# A nanobody against an I36 family peptidase inhibitor

The target was a protein of peptidase inhibitor family I36 from *Pilimelia terevasa*, possibly a single domain of it. The site lay on a group of strands and their adjoining loops, which the nanobody met mainly with CDR2, along with CDR3 and nearby framework.

Target sequence: MNRVTKMTVGASALLALLAPAVPANAADSALGWDCPEGKSCYYDGHEGTGRFWVAPSCGSFDLGRMNPPQNDKLNSVRNRGSGKVHLYNWIGSWDHVANFYPDSAGNLPQSVSNIVDRVVIDC

Starting nanobody: EVQLVESGGGLVQAGGSLRLSCAASGSIFSIYPVGWYRQAPGKQRVVVASISRFGVINYSNSVKGRFTISRDNAKNTVYLQMNSLKPEDTAVYYCWLEPRPYKEYWGQGTQVTVSS

Numbering is sequential along each chain, with no antibody scheme applied. All structures were modelled, and every statement about binding is a prediction from those models rather than a measurement. Each variant was made from the best design so far, the baseline, and compared with it.

## CDR2 along the target's strands

The first variant had serine in place of binder Asn58, which had hydrogen-bonded to the target's Asn99 backbone and Ser104 and packed against Phe100 and Ser104. It ranked higher and became the baseline. Serine kept only the Phe100 contact, suggesting that a compact fit mattered more here than the hydrogen bonds.

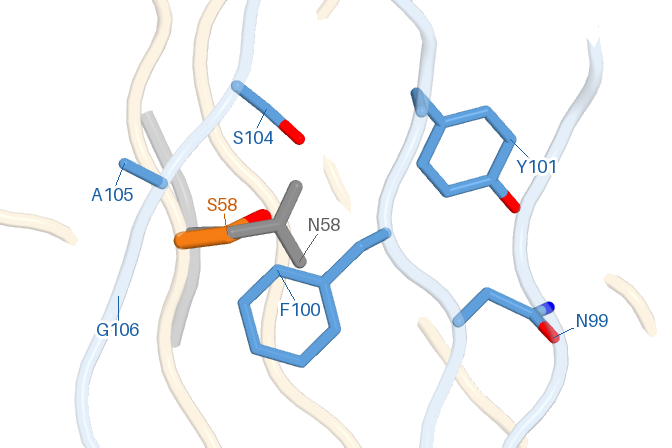
Serine (orange) in place of binder Asn58 (gray), with target residues including Asn99, Phe100 and Ser104 in blue. In every panel, a dashed line is a polar contact in that particular model; a bond that most other predictions lack is treated as absent in the text.

Next came phenylalanine in place of Arg53, which formed a salt bridge with target Asp95, and lysine in place of Gly55, which grazed target Pro109. Computed binding went down. Phe53 found no stable partner, and Lys55 stayed peripheral. The lost charge pair or the loss of glycine's backbone freedom could have been responsible.

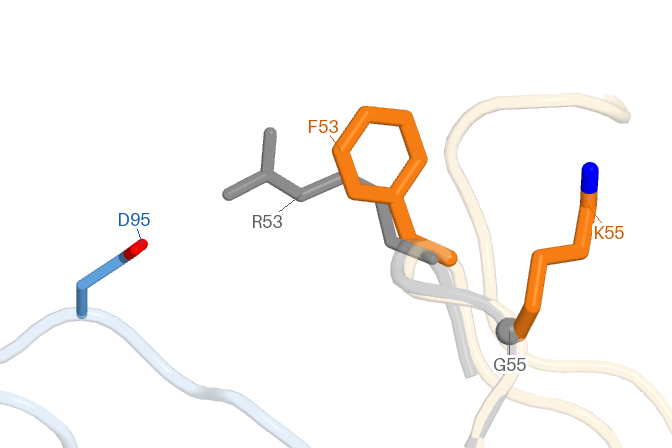
Phenylalanine in place of Arg53 and lysine in place of Gly55, with target Asp95.

Binder Phe54 rested on target Val97 and Val112, and binder Trp96 on target Tyr101. Methionine in place of Phe54, with serine in place of Trp96, was predicted to impair binding. Methionine still reached both valines, but Ser96 had no lasting contact, making lost packing on Tyr101 a plausible cause.

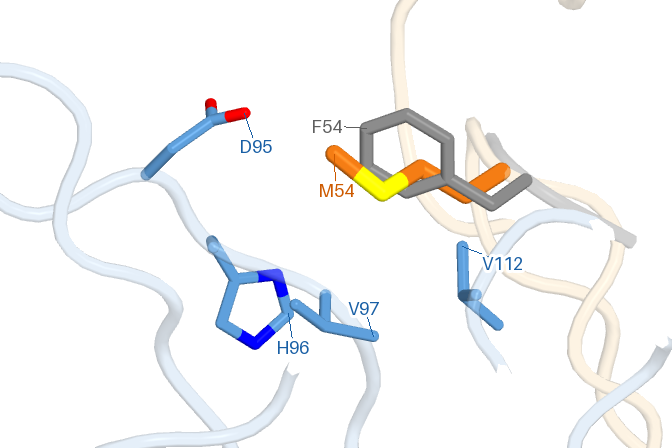
Methionine in place of Phe54, near target Val97 and Val112.

Another variant put lysine in place of Phe54, over the same valines, and methionine in place of Val56, which nestled among target Ala98, Phe100, Leu108 and Pro109. It ranked far lower, and the model could not place the nanobody reliably. A charge on a greasy patch or a longer side chain in a snug space might each have done this.

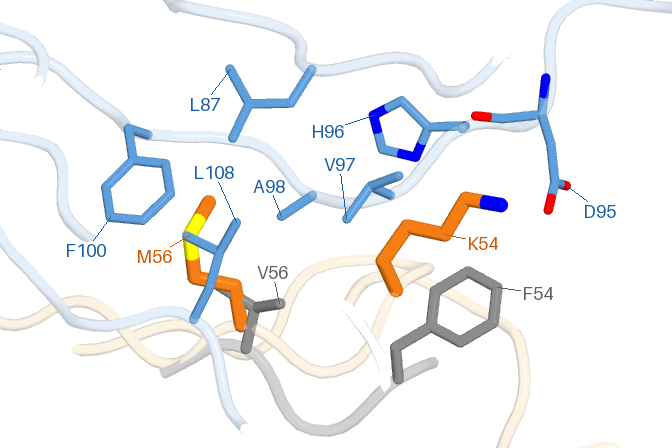
Lysine in place of Phe54 and methionine in place of Val56, laid onto the baseline's pose near target Val97, Ala98, Phe100 and Leu108.

Leucine in place of Val56, in that hydrophobic cluster, was paired with lysine in place of Tyr59, whose backbone hydrogen-bonded to that of target Ala105. Computed binding fell sharply, with no dependable pose. Lysine can make the same backbone bond, so I would suspect leucine's shape, though the pairing left that unproven.

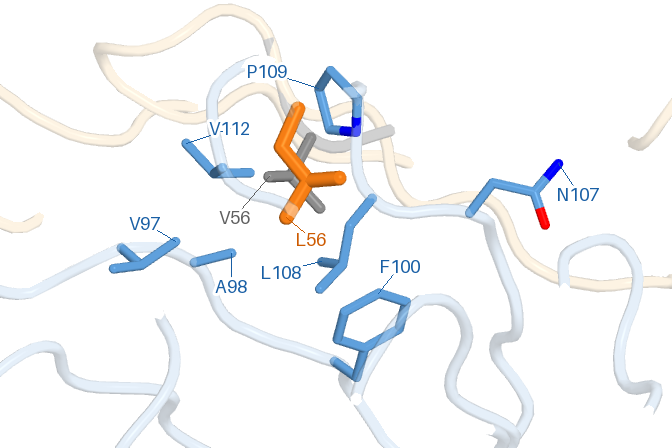
Leucine in place of Val56, among target Ala98, Phe100, Leu108 and Pro109.

Lysine in place of Arg53, the partner of target Asp95, left the ranking about level, so the baseline stayed. Lysine preserved the salt bridge, and binder Phe54 now also touched Asp95. Either positive side chain apparently served.

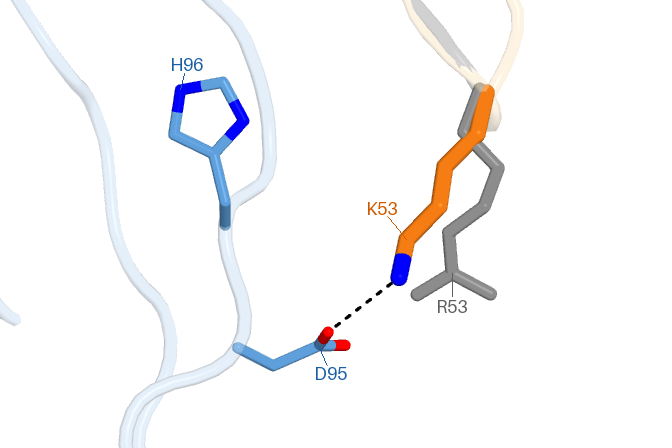
Lysine in place of Arg53, beside target Asp95 and His96.

Binder Ser52 hydrogen-bonded to the backbone of target Val97 and packed against Ala98. Arginine in place of Ser52, together with leucine in place of Phe54 on the target's valine patch, came out far behind in the prediction. No trustworthy complex emerged. Arginine probably could not reproduce serine's short bond to the strand, but the missing ring may also have mattered.

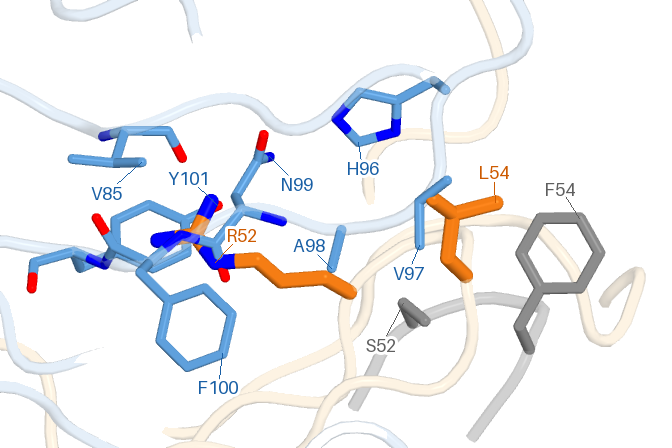
Arginine in place of Ser52 and leucine in place of Phe54, laid onto the baseline's pose along target His96 to Tyr101.

## Around target Asp95 and Tyr101

The next variant carried tyrosine in place of Phe54, on target Val97 and Val112, and tyrosine in place of Trp96, on target Tyr101. It was predicted to improve binding, and both changes were carried forward. Tyr54 kept the valines while packing against and hydrogen-bonding to target Asp95, whose salt bridge with binder Arg53 disappeared. Binder Tyr96 kept its packing and added a hydrogen bond to Tyr101. Rings bearing hydroxyls seemed to suit these partly polar surfaces, though neither change could be credited alone.

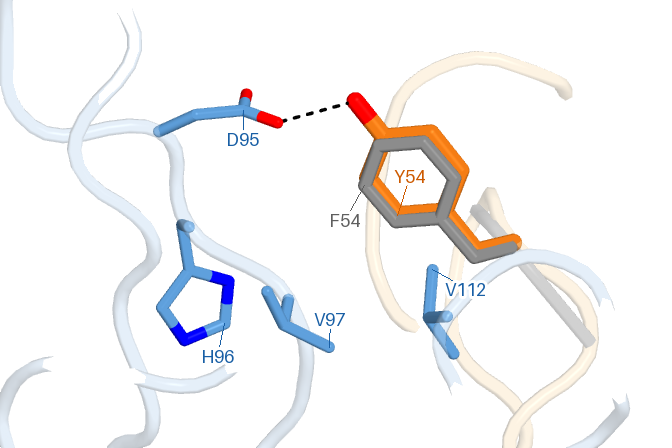
Tyrosine in place of Phe54, with target Asp95, Val97 and Val112.

Isoleucine in place of Ser52, at the target's Val97 backbone, came with asparagine in place of Glu98, which formed a salt bridge with target Lys84 and hydrogen bonds with Asn99 and Tyr101. The variant ranked much lower and had no settled pose. Removing a hydroxyl and a charge together presumably undermined both CDR2 and CDR3.

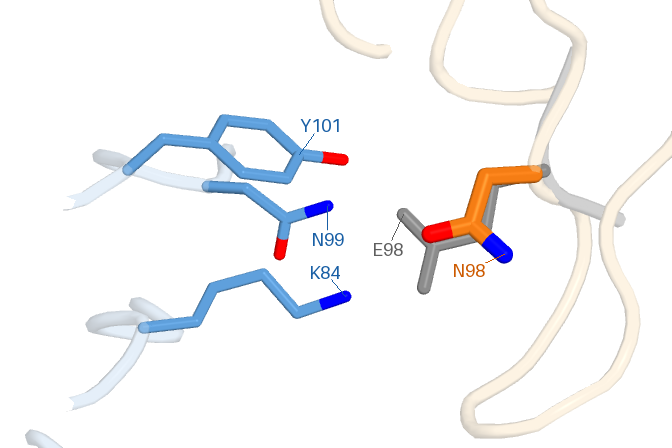
Asparagine in place of Glu98, laid onto the baseline's pose near target Lys84, Asn99 and Tyr101.

Binder Ser50 packed against target Tyr101. Isoleucine in place of Ser50 was expected to hurt. It still touched Tyr101, and binder Arg53 regained target Asp95, but Tyr54 stopped packing on Asp95. Binder Ser52 and Asn61 also lost their hydrogen bonds to the backbones of target Val97 and Asp103. The extra bulk probably nudged the nanobody out of position.

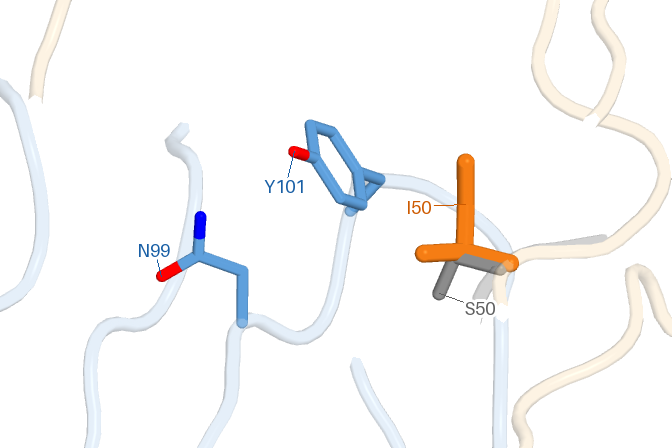
Isoleucine in place of Ser50, near target Asn99 and Tyr101.

## CDR1 and the length of CDR2

Asparagine in place of Ile28, a CDR1 residue with no regular target contact, was combined with alanine in place of Ser58, which lay on target Phe100. Computed binding went up, and this became the baseline. Asn28 made no steady contact either, and Ala58 stayed on Phe100. Binder Ser60 now packed against target Asp103, to which the backbone of binder Asn61 gained a hydrogen bond. Alanine may have let this stretch settle closer, although a contribution from Asn28 could not be excluded.

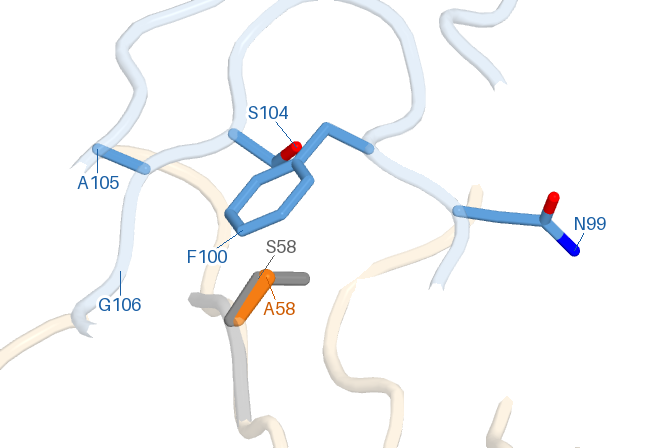
Alanine in place of Ser58, near target Phe100 and Ser104.

Then came tyrosine in place of Ser52, against target Val97 and Ala98, and leucine in place of Ile57, which only brushed target Ala105 to Asn107. This variant ranked lower. Tyr52 packed on target His96, Ala98 and Asn99 and bonded to the Asn99 backbone instead of Val97, while Leu57 remained marginal. Target Tyr101 lost its packing with binder Ser50 and its hydrogen bond with binder Tyr96, so the ring seemingly made its contacts at the expense of others.

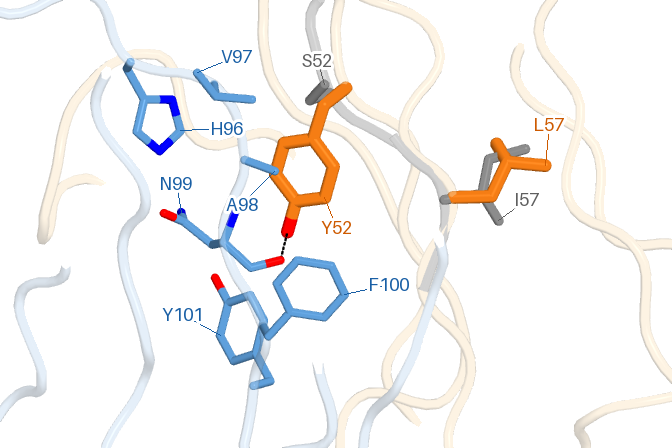
Tyrosine in place of Ser52 and leucine in place of Ile57, with target His96 to Tyr101.

## CDR3 and the CDR2 contact surface

Binder Tyr102 packed against and hydrogen-bonded to target His86 and Asp122. With arginine in place of Tyr102, computed binding was essentially unchanged, and tyrosine was retained. Arginine formed a salt bridge with Asp122, which perhaps offset the contacts given up.

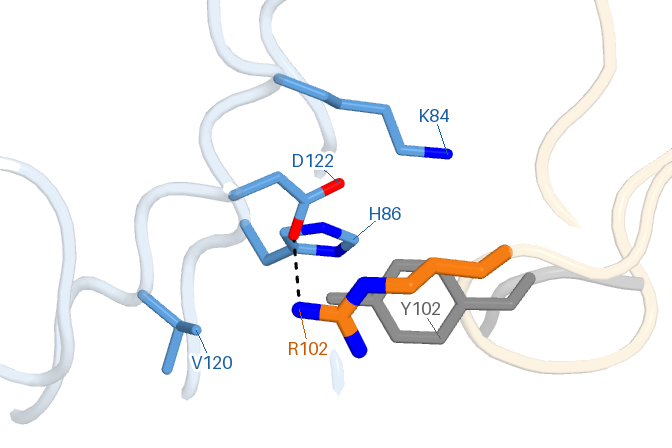
Arginine in place of Tyr102, near target His86 and Asp122.

Glutamate in place of Ile57, at the fringe of target Ala105 to Asn107, ranked about the same and was not kept. Glutamate scarcely met the target either, which likely explained why a charge was tolerated. Binder Ser60 lost its packing on target Asp103 at no evident cost.

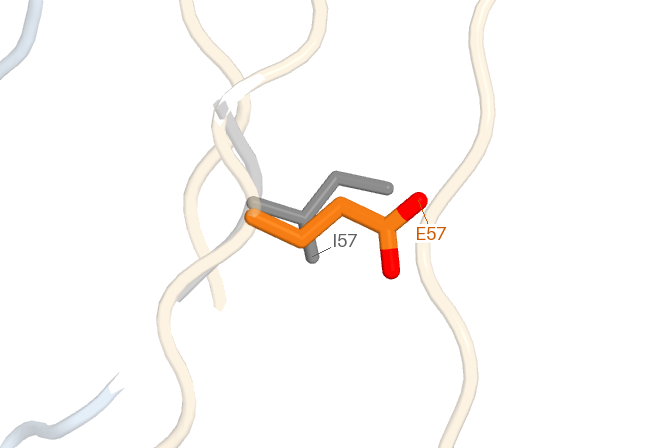
Glutamate in place of Ile57, with no target residue near enough to be drawn.

A further variant had alanine in place of Ser52, the partner of the target's Val97 backbone, and tyrosine in place of Glu98, the partner of target Lys84, Asn99 and Tyr101. It was predicted to impair binding severely, and its placement was uncertain. Alanine could hardly have caused crowding, so the missing hydroxyl, the missing charge or the new ring's bulk seemed likelier causes.

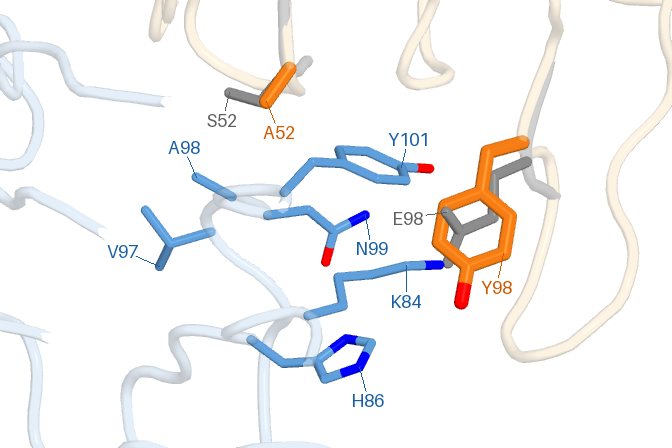
Alanine in place of Ser52 and tyrosine in place of Glu98, with target Lys84, Val97, Asn99 and Tyr101.

Binder Glu104 also formed a salt bridge with target Lys84 and hydrogen-bonded to Tyr101. Aspartate in place of Glu104 came out roughly even in the prediction, leaving the baseline as it was. The shorter acid made no persistent contact, and binder Tyr102 lost its hydrogen bond to target His86. These links may have been secondary, since binder Glu98 served the same Lys84 and Tyr101.

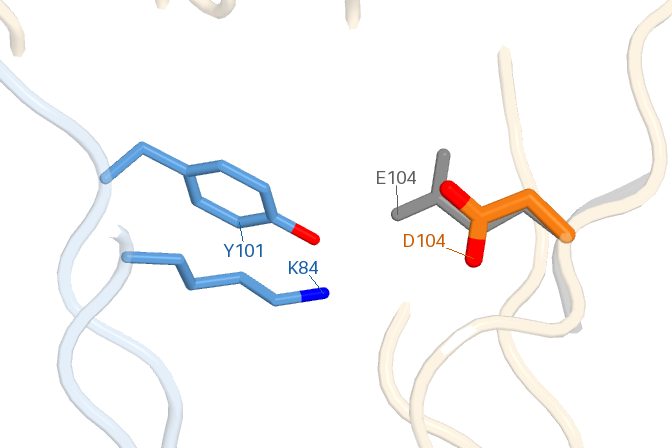
Aspartate in place of Glu104, near target Lys84 and Tyr101.

Leucine in place of Ser52, on target Val97 and Ala98, was tried with proline in place of Val56, from the cluster around target Phe100 and Leu108. Computed binding dropped steeply, and no credible pose was found. Leucine offered no side-chain hydrogen bond, and proline may have distorted CDR2.

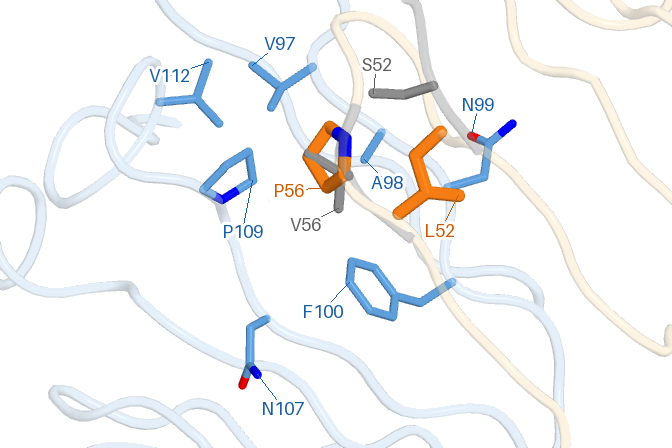
Leucine in place of Ser52 and proline in place of Val56, laid onto the baseline's pose near target Val97, Ala98, Phe100 and Pro109.

## What the target wants from a binder

The best design had asparagine in place of Ile28, tyrosine in place of Phe54, alanine in place of Asn58 and tyrosine in place of Trp96. It ranked far higher than the starting nanobody, with a confidently predicted interface.

Final nanobody: EVQLVESGGGLVQAGGSLRLSCAASGSNFSIYPVGWYRQAPGKQRVVVASISRYGVIAYSNSVKGRFTISRDNAKNTVYLQMNSLKPEDTAVYYCYLEPRPYKEYWGQGTQVTVSS

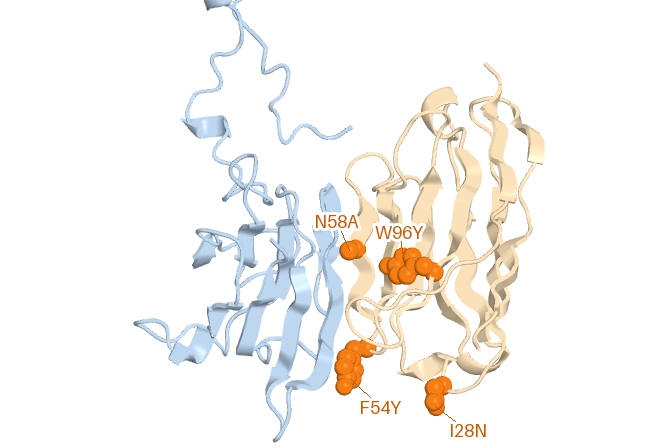
The final complex, with the target pale blue, the binder pale orange and side chains that differ from the start as orange spheres.

The predictions favored a close-fitting CDR2: serine at binder position 52 for the target's Val97 backbone, valine at 56 among Ala98, Phe100, Leu108 and Pro109, and small residues at 50 and 58 against Tyr101 and Phe100. Binder Tyr59 and Asn61 supplied backbone bonds to target Ala105 and Asp103.

They also favored tyrosines at binder positions 54 and 96, combining packing with hydrogen bonds to target Asp95 and Tyr101, and glutamate at 98 facing target Lys84. Binder positions 53, 57, 102 and 104 tolerated the single changes tried there.

The changes to avoid, by these predictions, were bulk at binder position 50, loss of the ring at 54 or 96, and replacement of Ser52, Val56 or Glu98. Only the first was tested alone, so the others remain inferences from paired changes.